# Designing a minibinder against a Thalassospira baseplate protein

The target is the baseplate protein J-like domain-containing protein from Thalassospira.

Target sequence: MGESLGGPYSAVPDWPGRDASDIGHARITAFLVLDIQQSREKAEYVRNRIISQVATADPVLPEDDIVMNAYSVSIGPVTSVIEPTIDDTGEAPVAVHTADLLAAVERRIADIGTVWSGR

Starting binder sequence: SKKRKLIYEKSVSANNLEDLVDEILKAAGIEGDKYPKEELLEQIKYSLETGKPAPLEPPSINIPDYNPTLAVTIKKSEDGDIYIADFYELKQ

Modelled complex:
Amino acid sequence: MGESLGGPYSAVPDWPGRDASDIGHARITAFLVLDIQQSREKAEYVRNRIISQVATADPVLPEDDIVMNAYSVSIGPVTSVIEPTIDDTGEAPVAVHTADLLAAVERRIADIGTVWSGR
Amino acid sequence: SKKRKLIYEKSVSANNLEDLVDEILKAAGIEGDKYPKEELLEQIKYSLETGKPAPLEPPSINIPDYNPTLAVTIKKSEDGDIYIADFYELKQ
């Protein structure tokens, strides 16, 4: 656990400001690996939903929920919640900074283009 | 709550993670040329290190509400020589 995964197919995405000891960043990593995977379309879908929530910044507007294979993400303009959709994992919901989630997803989009298209 | 449960189904094994990817795709009925193997390798390495189940889905372009029916967890054998993928059906 905590092993470096610096190869071209790293399971531990590295975005600006990522802290491996941060529980929110660890949850974001799990979401990137298990749900977004290497799908540019999923990553862009999530990115666009986050941008829309941040741009409106309306406290009356309901949070935007994205249900995926391993997790569900409830996107708010400042805080998002990532919770498991699989009951047996024992995982709790984790609140994350929406800005951190956005940064991570944008880096994933950039990495997907670098890893897959050059091969 | 819309959470799903894991129901064990079967296992496959291989001597290394790259070969395990091939065994997983074969057992799941997924043709290897329709699934980026590098993506699955990332997922199974993460599952090995964290114990988290990895849902098996081809990349989906238009289905954010898609409900996968299979997941795997990855472990090493007791003597450490073989990697094992345990398949689970995902049920609501």

All structures and binding effects described here are computed predictions, not measurements.

## Trial 1: Q43N

Binder Gln43, in helix 2, rests against target Gln37. When Q43N is introduced, the predicted complex is weaker, so the starting design remains the reference, the best design so far. Asn43 only grazes target Val33 and Gln37. Asparagine keeps the amide but is one methylene shorter, which suggests that reach matters here.

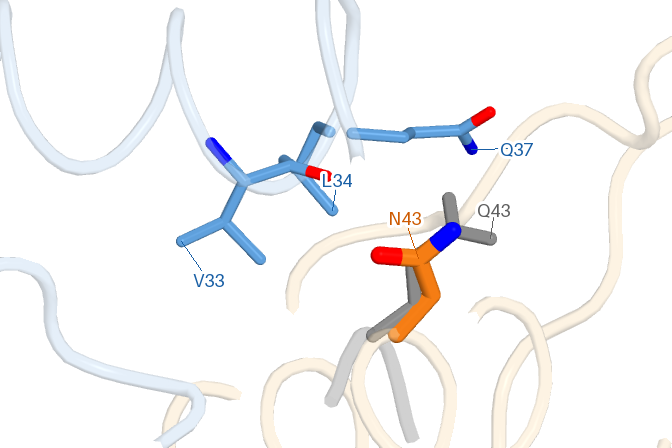
Q43N, with the old side chain in gray, the new one in orange, and target Val33, Leu34 and Gln37 in blue. In every panel, a dashed line is a polar contact in that particular model; some don't hold up in repeat predictions, and the text doesn't count them.

## Trial 2: E39N

Binder Glu39, also in helix 2, lies against target Gln37, Gln38 and Trp116. Grafting E39N onto the reference greatly improves its predicted grip, and the mutation is carried forward.

Asn39 leaves Trp116 but stays against both glutamines, hydrogen bonding to Gln37 and the backbone of Gln38. Binder Glu38 gains a backbone hydrogen bond to target Gln38, and binder Lys45 meets target Tyr9. A short, neutral amide probably suits this site because it can donate hydrogen bonds, which a carboxylate cannot.

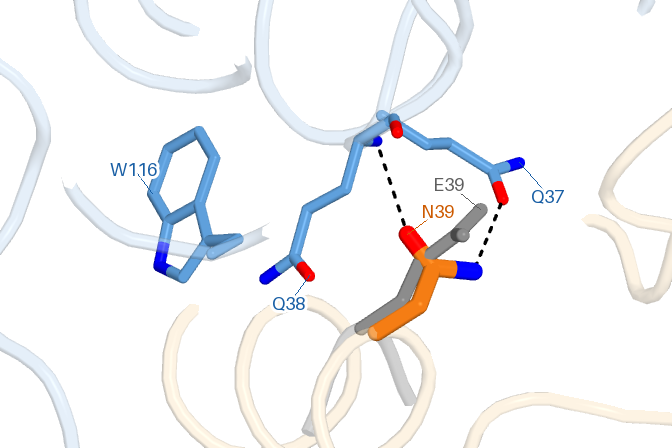
E39N beside target Gln37, Gln38 and Trp116.

## Trial 3: L41I and N62Y

Binder Leu41, in helix 2, touches target Tyr9, while loop residue Asn62 has no steady partner. Together, L41I and N62Y weaken predicted binding and are dropped. Ile41 touches target Leu5 instead, Tyr62 finds no partner, and binder Glu38 loses its bond to target Gln38. A beta-branched side chain may fit the helix less well, though neither mutation is tested alone.

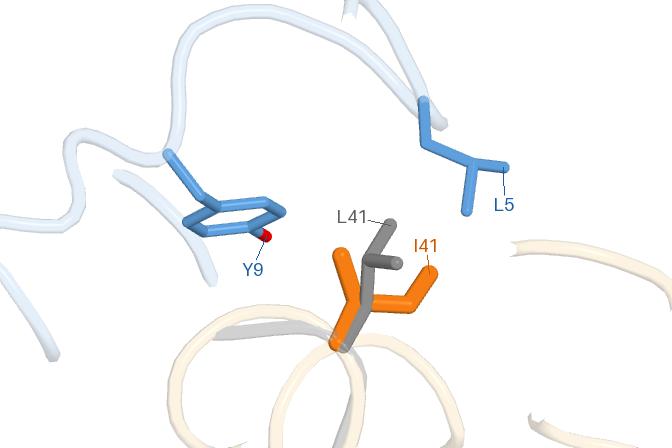
L41I with target Leu5 and Tyr9.

## Trial 4: L17E and E18I

In binder helix 1, Leu17 leans on target Tyr9 and Glu18 hydrogen bonds to it. All told, the L17E and E18I variant is predicted to bind far more weakly, and the reference stands. Neither new residue keeps a steady target contact. Swapping the polar and nonpolar positions plausibly leaves both the tyrosine's ring and its hydroxyl poorly matched.

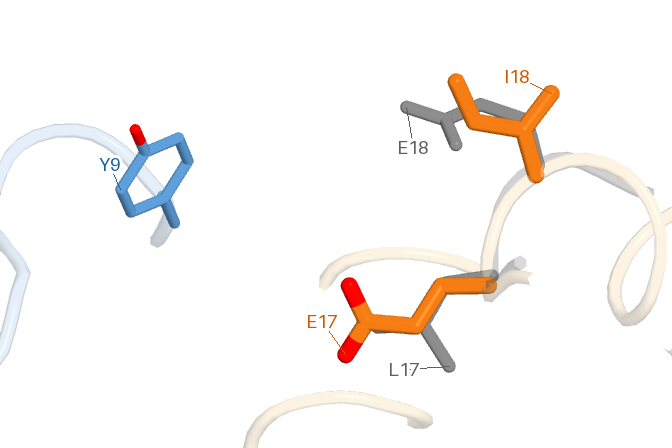
L17E and E18I near target Tyr9.

## Trial 5: Y46F and S60D

Binder Tyr46, in helix 2, covers target Thr29, Ala30, Val33 and Leu34, while loop residue Ser60 brushes target Glu41. With Y46F and S60D, the binder is predicted to hold the target more firmly, and both join E39N in the reference.

Phe46 covers the same patch, and Asp60 has no steady contact. Binder Tyr35 and the backbone of Glu57 gain hydrogen bonds to target Gln37, although some packing is lost elsewhere. Shedding a hydroxyl may suit the largely nonpolar patch, or Asp60 may reposition its loop; the credit cannot be divided.

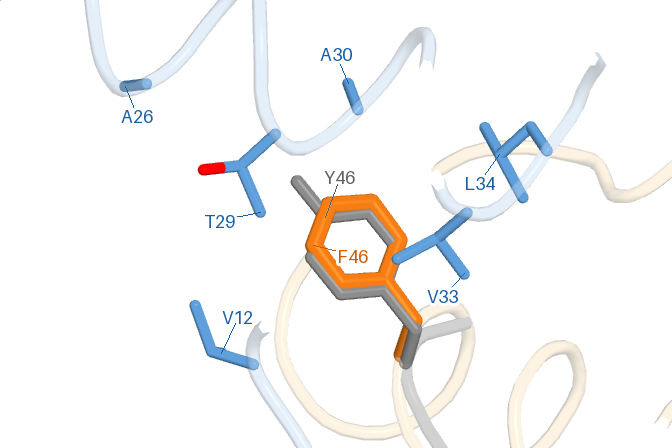
Y46F against target Thr29, Ala30, Val33 and Leu34.

## Trial 6: R4W

Arg4, in the binder's opening loop, hydrogen bonds to target Asn69 and pairs backbone to backbone with target Thr85 and Asp87. When R4W is introduced, the modelled complex is weaker, and the reference stays. Trp4 preserves the backbone pairing and lies against Thr85, but no longer bonds to Asn69. Arginine's flexible hydrogen bond donor seems more useful here than aromatic bulk.

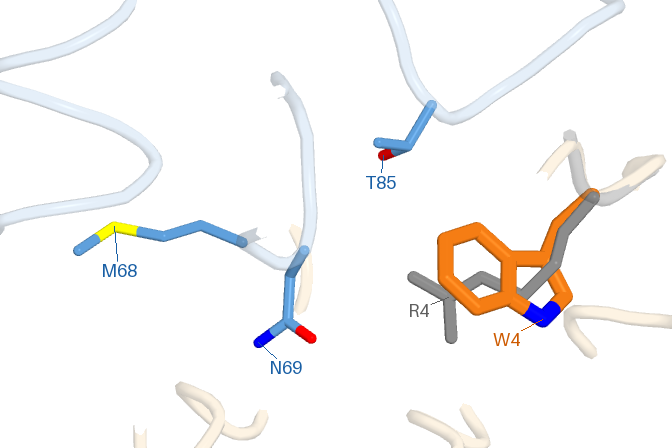
R4W with target Met68, Asn69 and Thr85.

## Trial 7: L6H and Q43S

Binder Leu6, in strand 1, contacts target Ile86 and Asp88, with a backbone hydrogen bond to the latter. Binder Gln43 now hydrogen bonds to target Gln37. Grafting L6H and Q43S onto the reference greatly loosens its predicted grip, so neither is kept.

His6 retains its neighbors and bonds to target Asp87 and Asp88, whereas Ser43 scarcely reaches the target. Shortening position 43 probably contributes, as in trial 1, but histidine may carry its own cost.

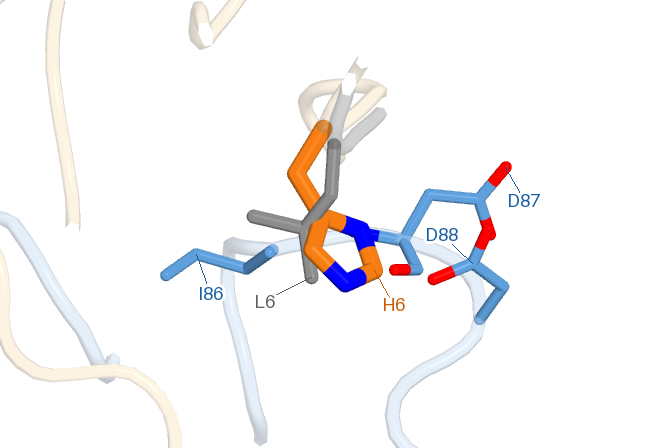
L6H beside target Ile86, Asp87 and Asp88.

## Trial 8: P36Y and E57D

Both positions lie in binder loops. Pro36 skims target Arg119. Glu57 forms a salt bridge with target Lys42, hydrogen bonds to Asn69 and, through its backbone, to Gln37, and sits near the like charge of target Asp35. P36Y and E57D sharply weaken predicted binding and are discarded.

Tyr36 has no steady partner, while Asp57 still bonds to Lys42, Asn69 and Gln37. Binder Arg4, Tyr35 and Glu38 lose hydrogen bonds, so the cost may come from altered loop geometry.

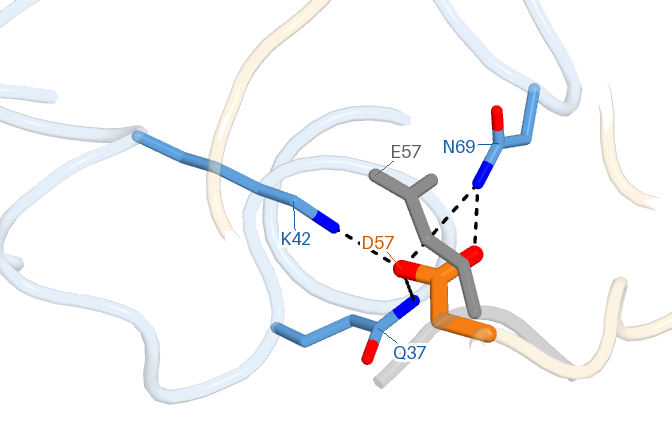
E57D among target Gln37, Lys42 and Asn69.

## Trial 9: E57T and P59N

Binder Glu57 links target Gln37, Lys42 and Asn69, and Pro59 in the same loop makes a backbone hydrogen bond to target Ser39. All told, the E57T and P59N variant is computed to bind far more weakly and is set aside. Thr57 keeps only the Asn69 bond, and Asn59 disengages. Losing the salt bridge and proline's rigidity could both matter.

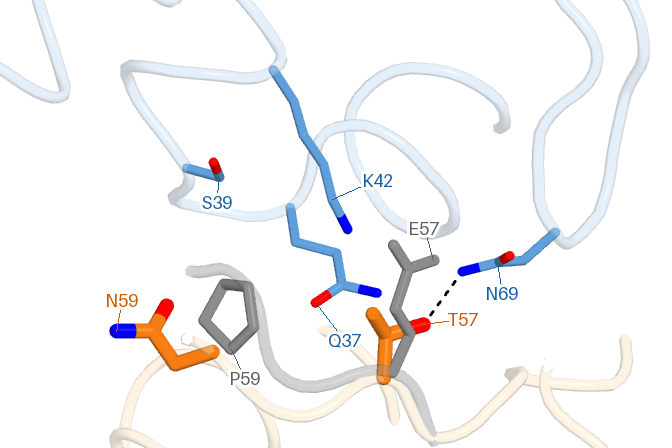
E57T and P59N with target Gln37, Ser39, Lys42 and Asn69.

## Trial 10: E42S and E49T

In binder helix 2, Glu42 touches target Val33, hydrogen bonds to Gln38 and forms a salt bridge with Arg108. Binder Glu49 just reaches target Val12. With E42S and E49T, the binder is expected to hold the target much less firmly, so the reference stands.

Ser42 bonds to the backbone of target Tyr9 instead, and Thr49 makes no steady contact. Losing glutamate's reach and charge at position 42 is the likelier cause, though it is not isolated.

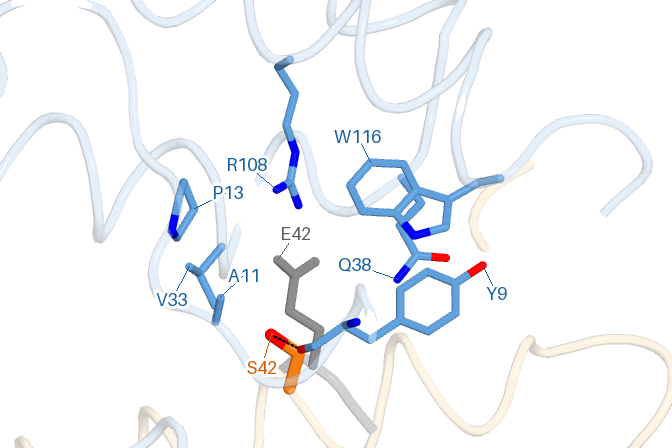
E42S with target Tyr9, Val33, Gln38 and Arg108.

## Trial 11: N39I and E57Q

Binder Asn39 hydrogen bonds to target Gln37 and Gln38, while binder Glu57 pairs with target Lys42. When N39I and E57Q are introduced, the predicted complex is weaker, and neither is retained. Ile39 touches both glutamines without hydrogen bonding. Gln57 keeps the backbone bond to Gln37 but, being neutral, forms no salt bridge. Either loss could explain the result.

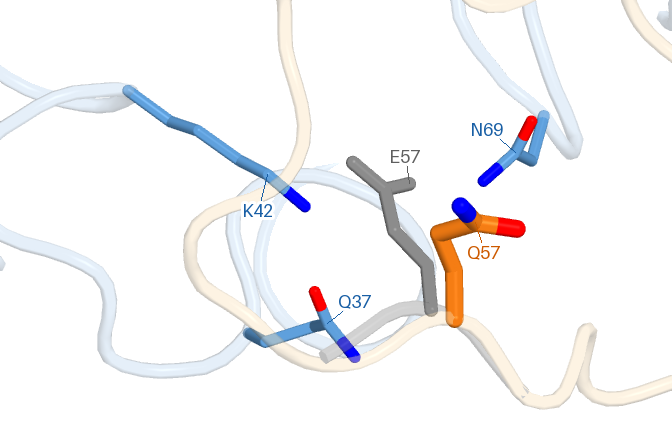
E57Q beside target Gln37, Lys42 and Asn69.

## Trial 12: N39H

Here binder Asn39, the partner of target Gln37 and Gln38, changes alone. Grafting N39H onto the reference greatly loosens its modelled grip, so Asn39 stays. His39 lies against target Gln38 and Trp116 without asparagine's hydrogen bonds, and nearby binder Tyr35 and Glu38 lose theirs too. Polarity alone appears insufficient: the site probably needs the small amide's geometry.

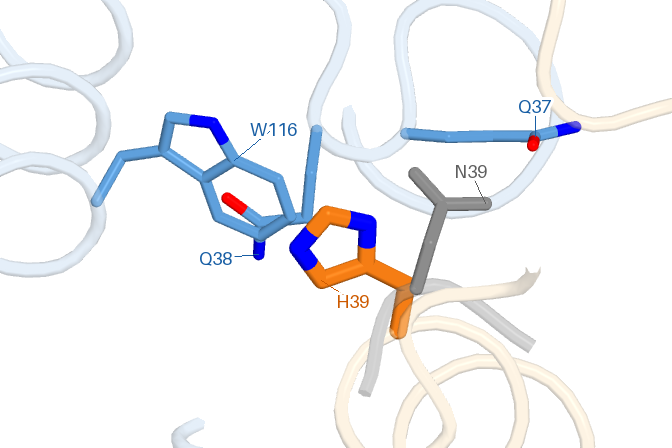
N39H with target Gln37, Gln38 and Trp116.

## Trial 13: N39H and N67S

Binder Asn39 again starts out bonded to target Gln37 and Gln38, while loop residue Asn67 grazes target Asn69. N39H with N67S strongly weakens predicted binding, and the pair is dropped. His39 again lacks those bonds, and Ser67 remains marginal. Given trial 12, histidine probably accounts for the loss, with no evident rescue by serine.

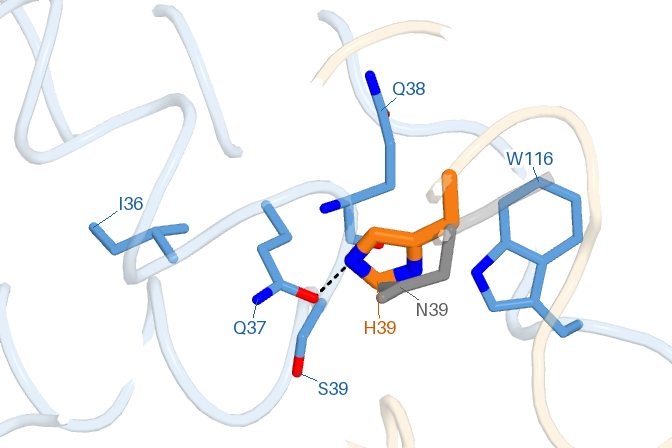
N39H among target Ile36, Gln37, Gln38, Ser39 and Trp116.

## Trial 14: E57F

Binder Glu57, bonded to target Gln37, Lys42 and Asn69, now changes alone. All told, the E57F variant is predicted to bind more weakly and is not kept. Phe57 merely rests on Gln37. This suggests that glutamate's polar bonds are worth more than aromatic packing, despite possible repulsion from target Asp35.

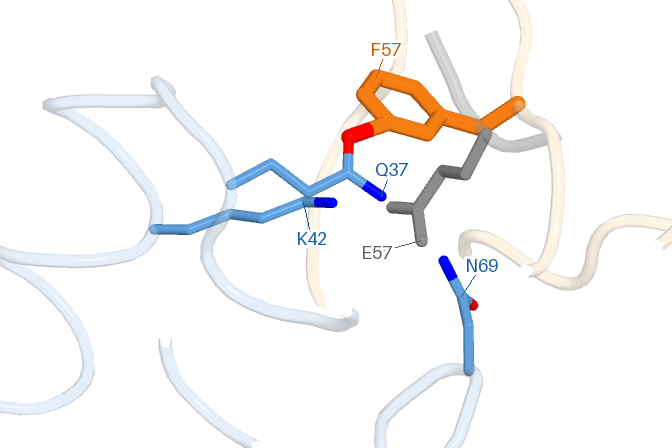
E57F near target Gln37, Lys42 and Asn69.

## Trial 15: I61T and L90S

Binder Ile61, in a loop, brushes target Lys42, and Leu90 in strand 3 sits against target Ile86. With I61T and L90S, the modelled binder holds the target less firmly, so the reference remains. Neither smaller, polar replacement makes steady contact. Lost hydrophobic packing on Ile86 is a plausible cause, although I61T may contribute.

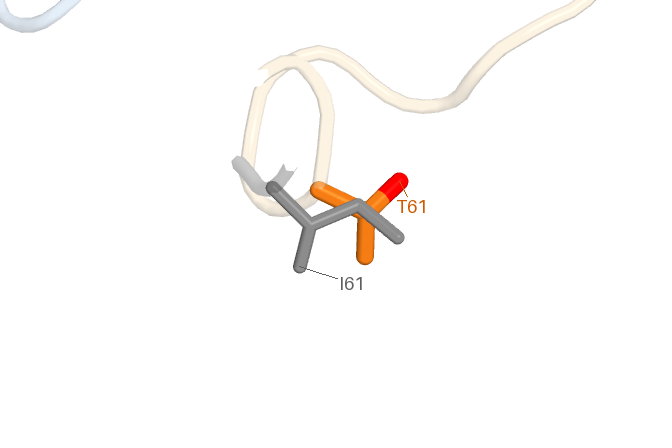
I61T, with no target residue close enough to be drawn.

## Trial 16: K3H

Lys3, in the binder's opening loop, lies along target Thr85 and Asp87. K3H leaves predicted binding about as it is, and the reference keeps lysine. His3 touches Asp87 and hydrogen bonds to it, perhaps offsetting the lost Thr85 contact.

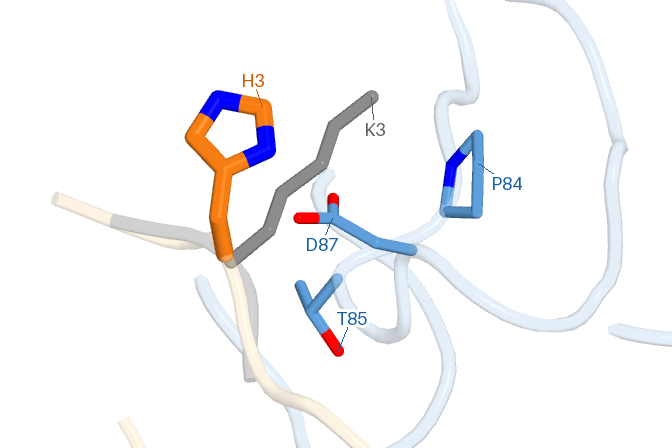
K3H with target Pro84, Thr85 and Asp87.

## Trial 17: Y35N

Binder Tyr35, in the loop before helix 2, hydrogen bonds to target Gln37. Grafting Y35N onto the reference loosens its predicted grip, so tyrosine stays. Asn35 has no steady partner, the binder shifts on the target, and binder Glu57 and Pro59 lose their backbone bonds to target Gln37 and Ser39. Tyrosine's long reach may help hold the binder in position.

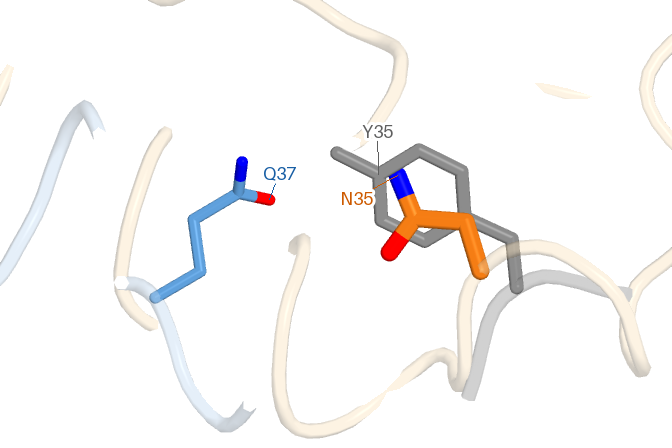
Y35N near target Gln37.

## What this target wants from a binder

The best design comes from trial 5 and carries E39N, Y46F and S60D. It is predicted to bind far better than the start, with a confidently modelled interface.

Final binder sequence: SKKRKLIYEKSVSANNLEDLVDEILKAAGIEGDKYPKENLLEQIKFSLETGKPAPLEPPDINIPDYNPTLAVTIKKSEDGDIYIADFYELKQ

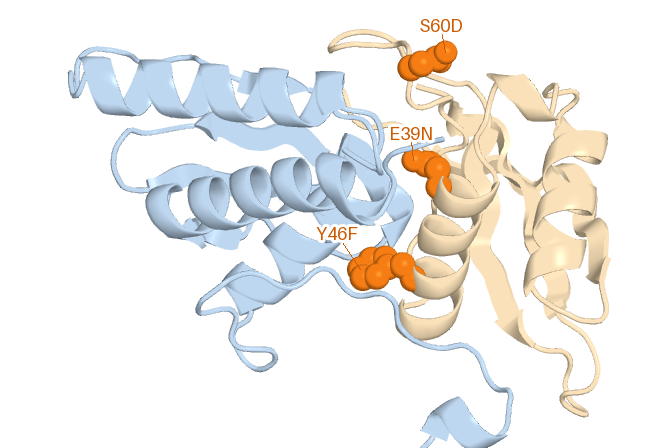
The final complex, with the target in pale blue, the binder in pale orange, and the E39N, Y46F and S60D side chains as orange spheres.

The predictions favor a hydrogen bond network around target Gln37 and Gln38. On the binder, this calls for a short amide at position 39, a longer one at 43 and tyrosine at 35. They also favor glutamates at 42 and 57 facing target Arg108 and Lys42, and arginine at 4 reaching target Asn69.

Nonpolar contacts complete the interface, with binder Phe46 over target Ala30, Val33 and Leu34, and binder Leu6 and Leu90 against target Ile86. The preferences at binder positions 6, 42, 46 and 90 are less certain, since they rest on paired mutations. Position 3 tolerates histidine.

The predictions argue against histidine at 39, shorter side chains at 35 or 43, aromatic replacements at 4 or 57, and swapping the polarity of positions 17 and 18. Above all, they disfavor trading a well-placed hydrogen bond or salt bridge for packing alone.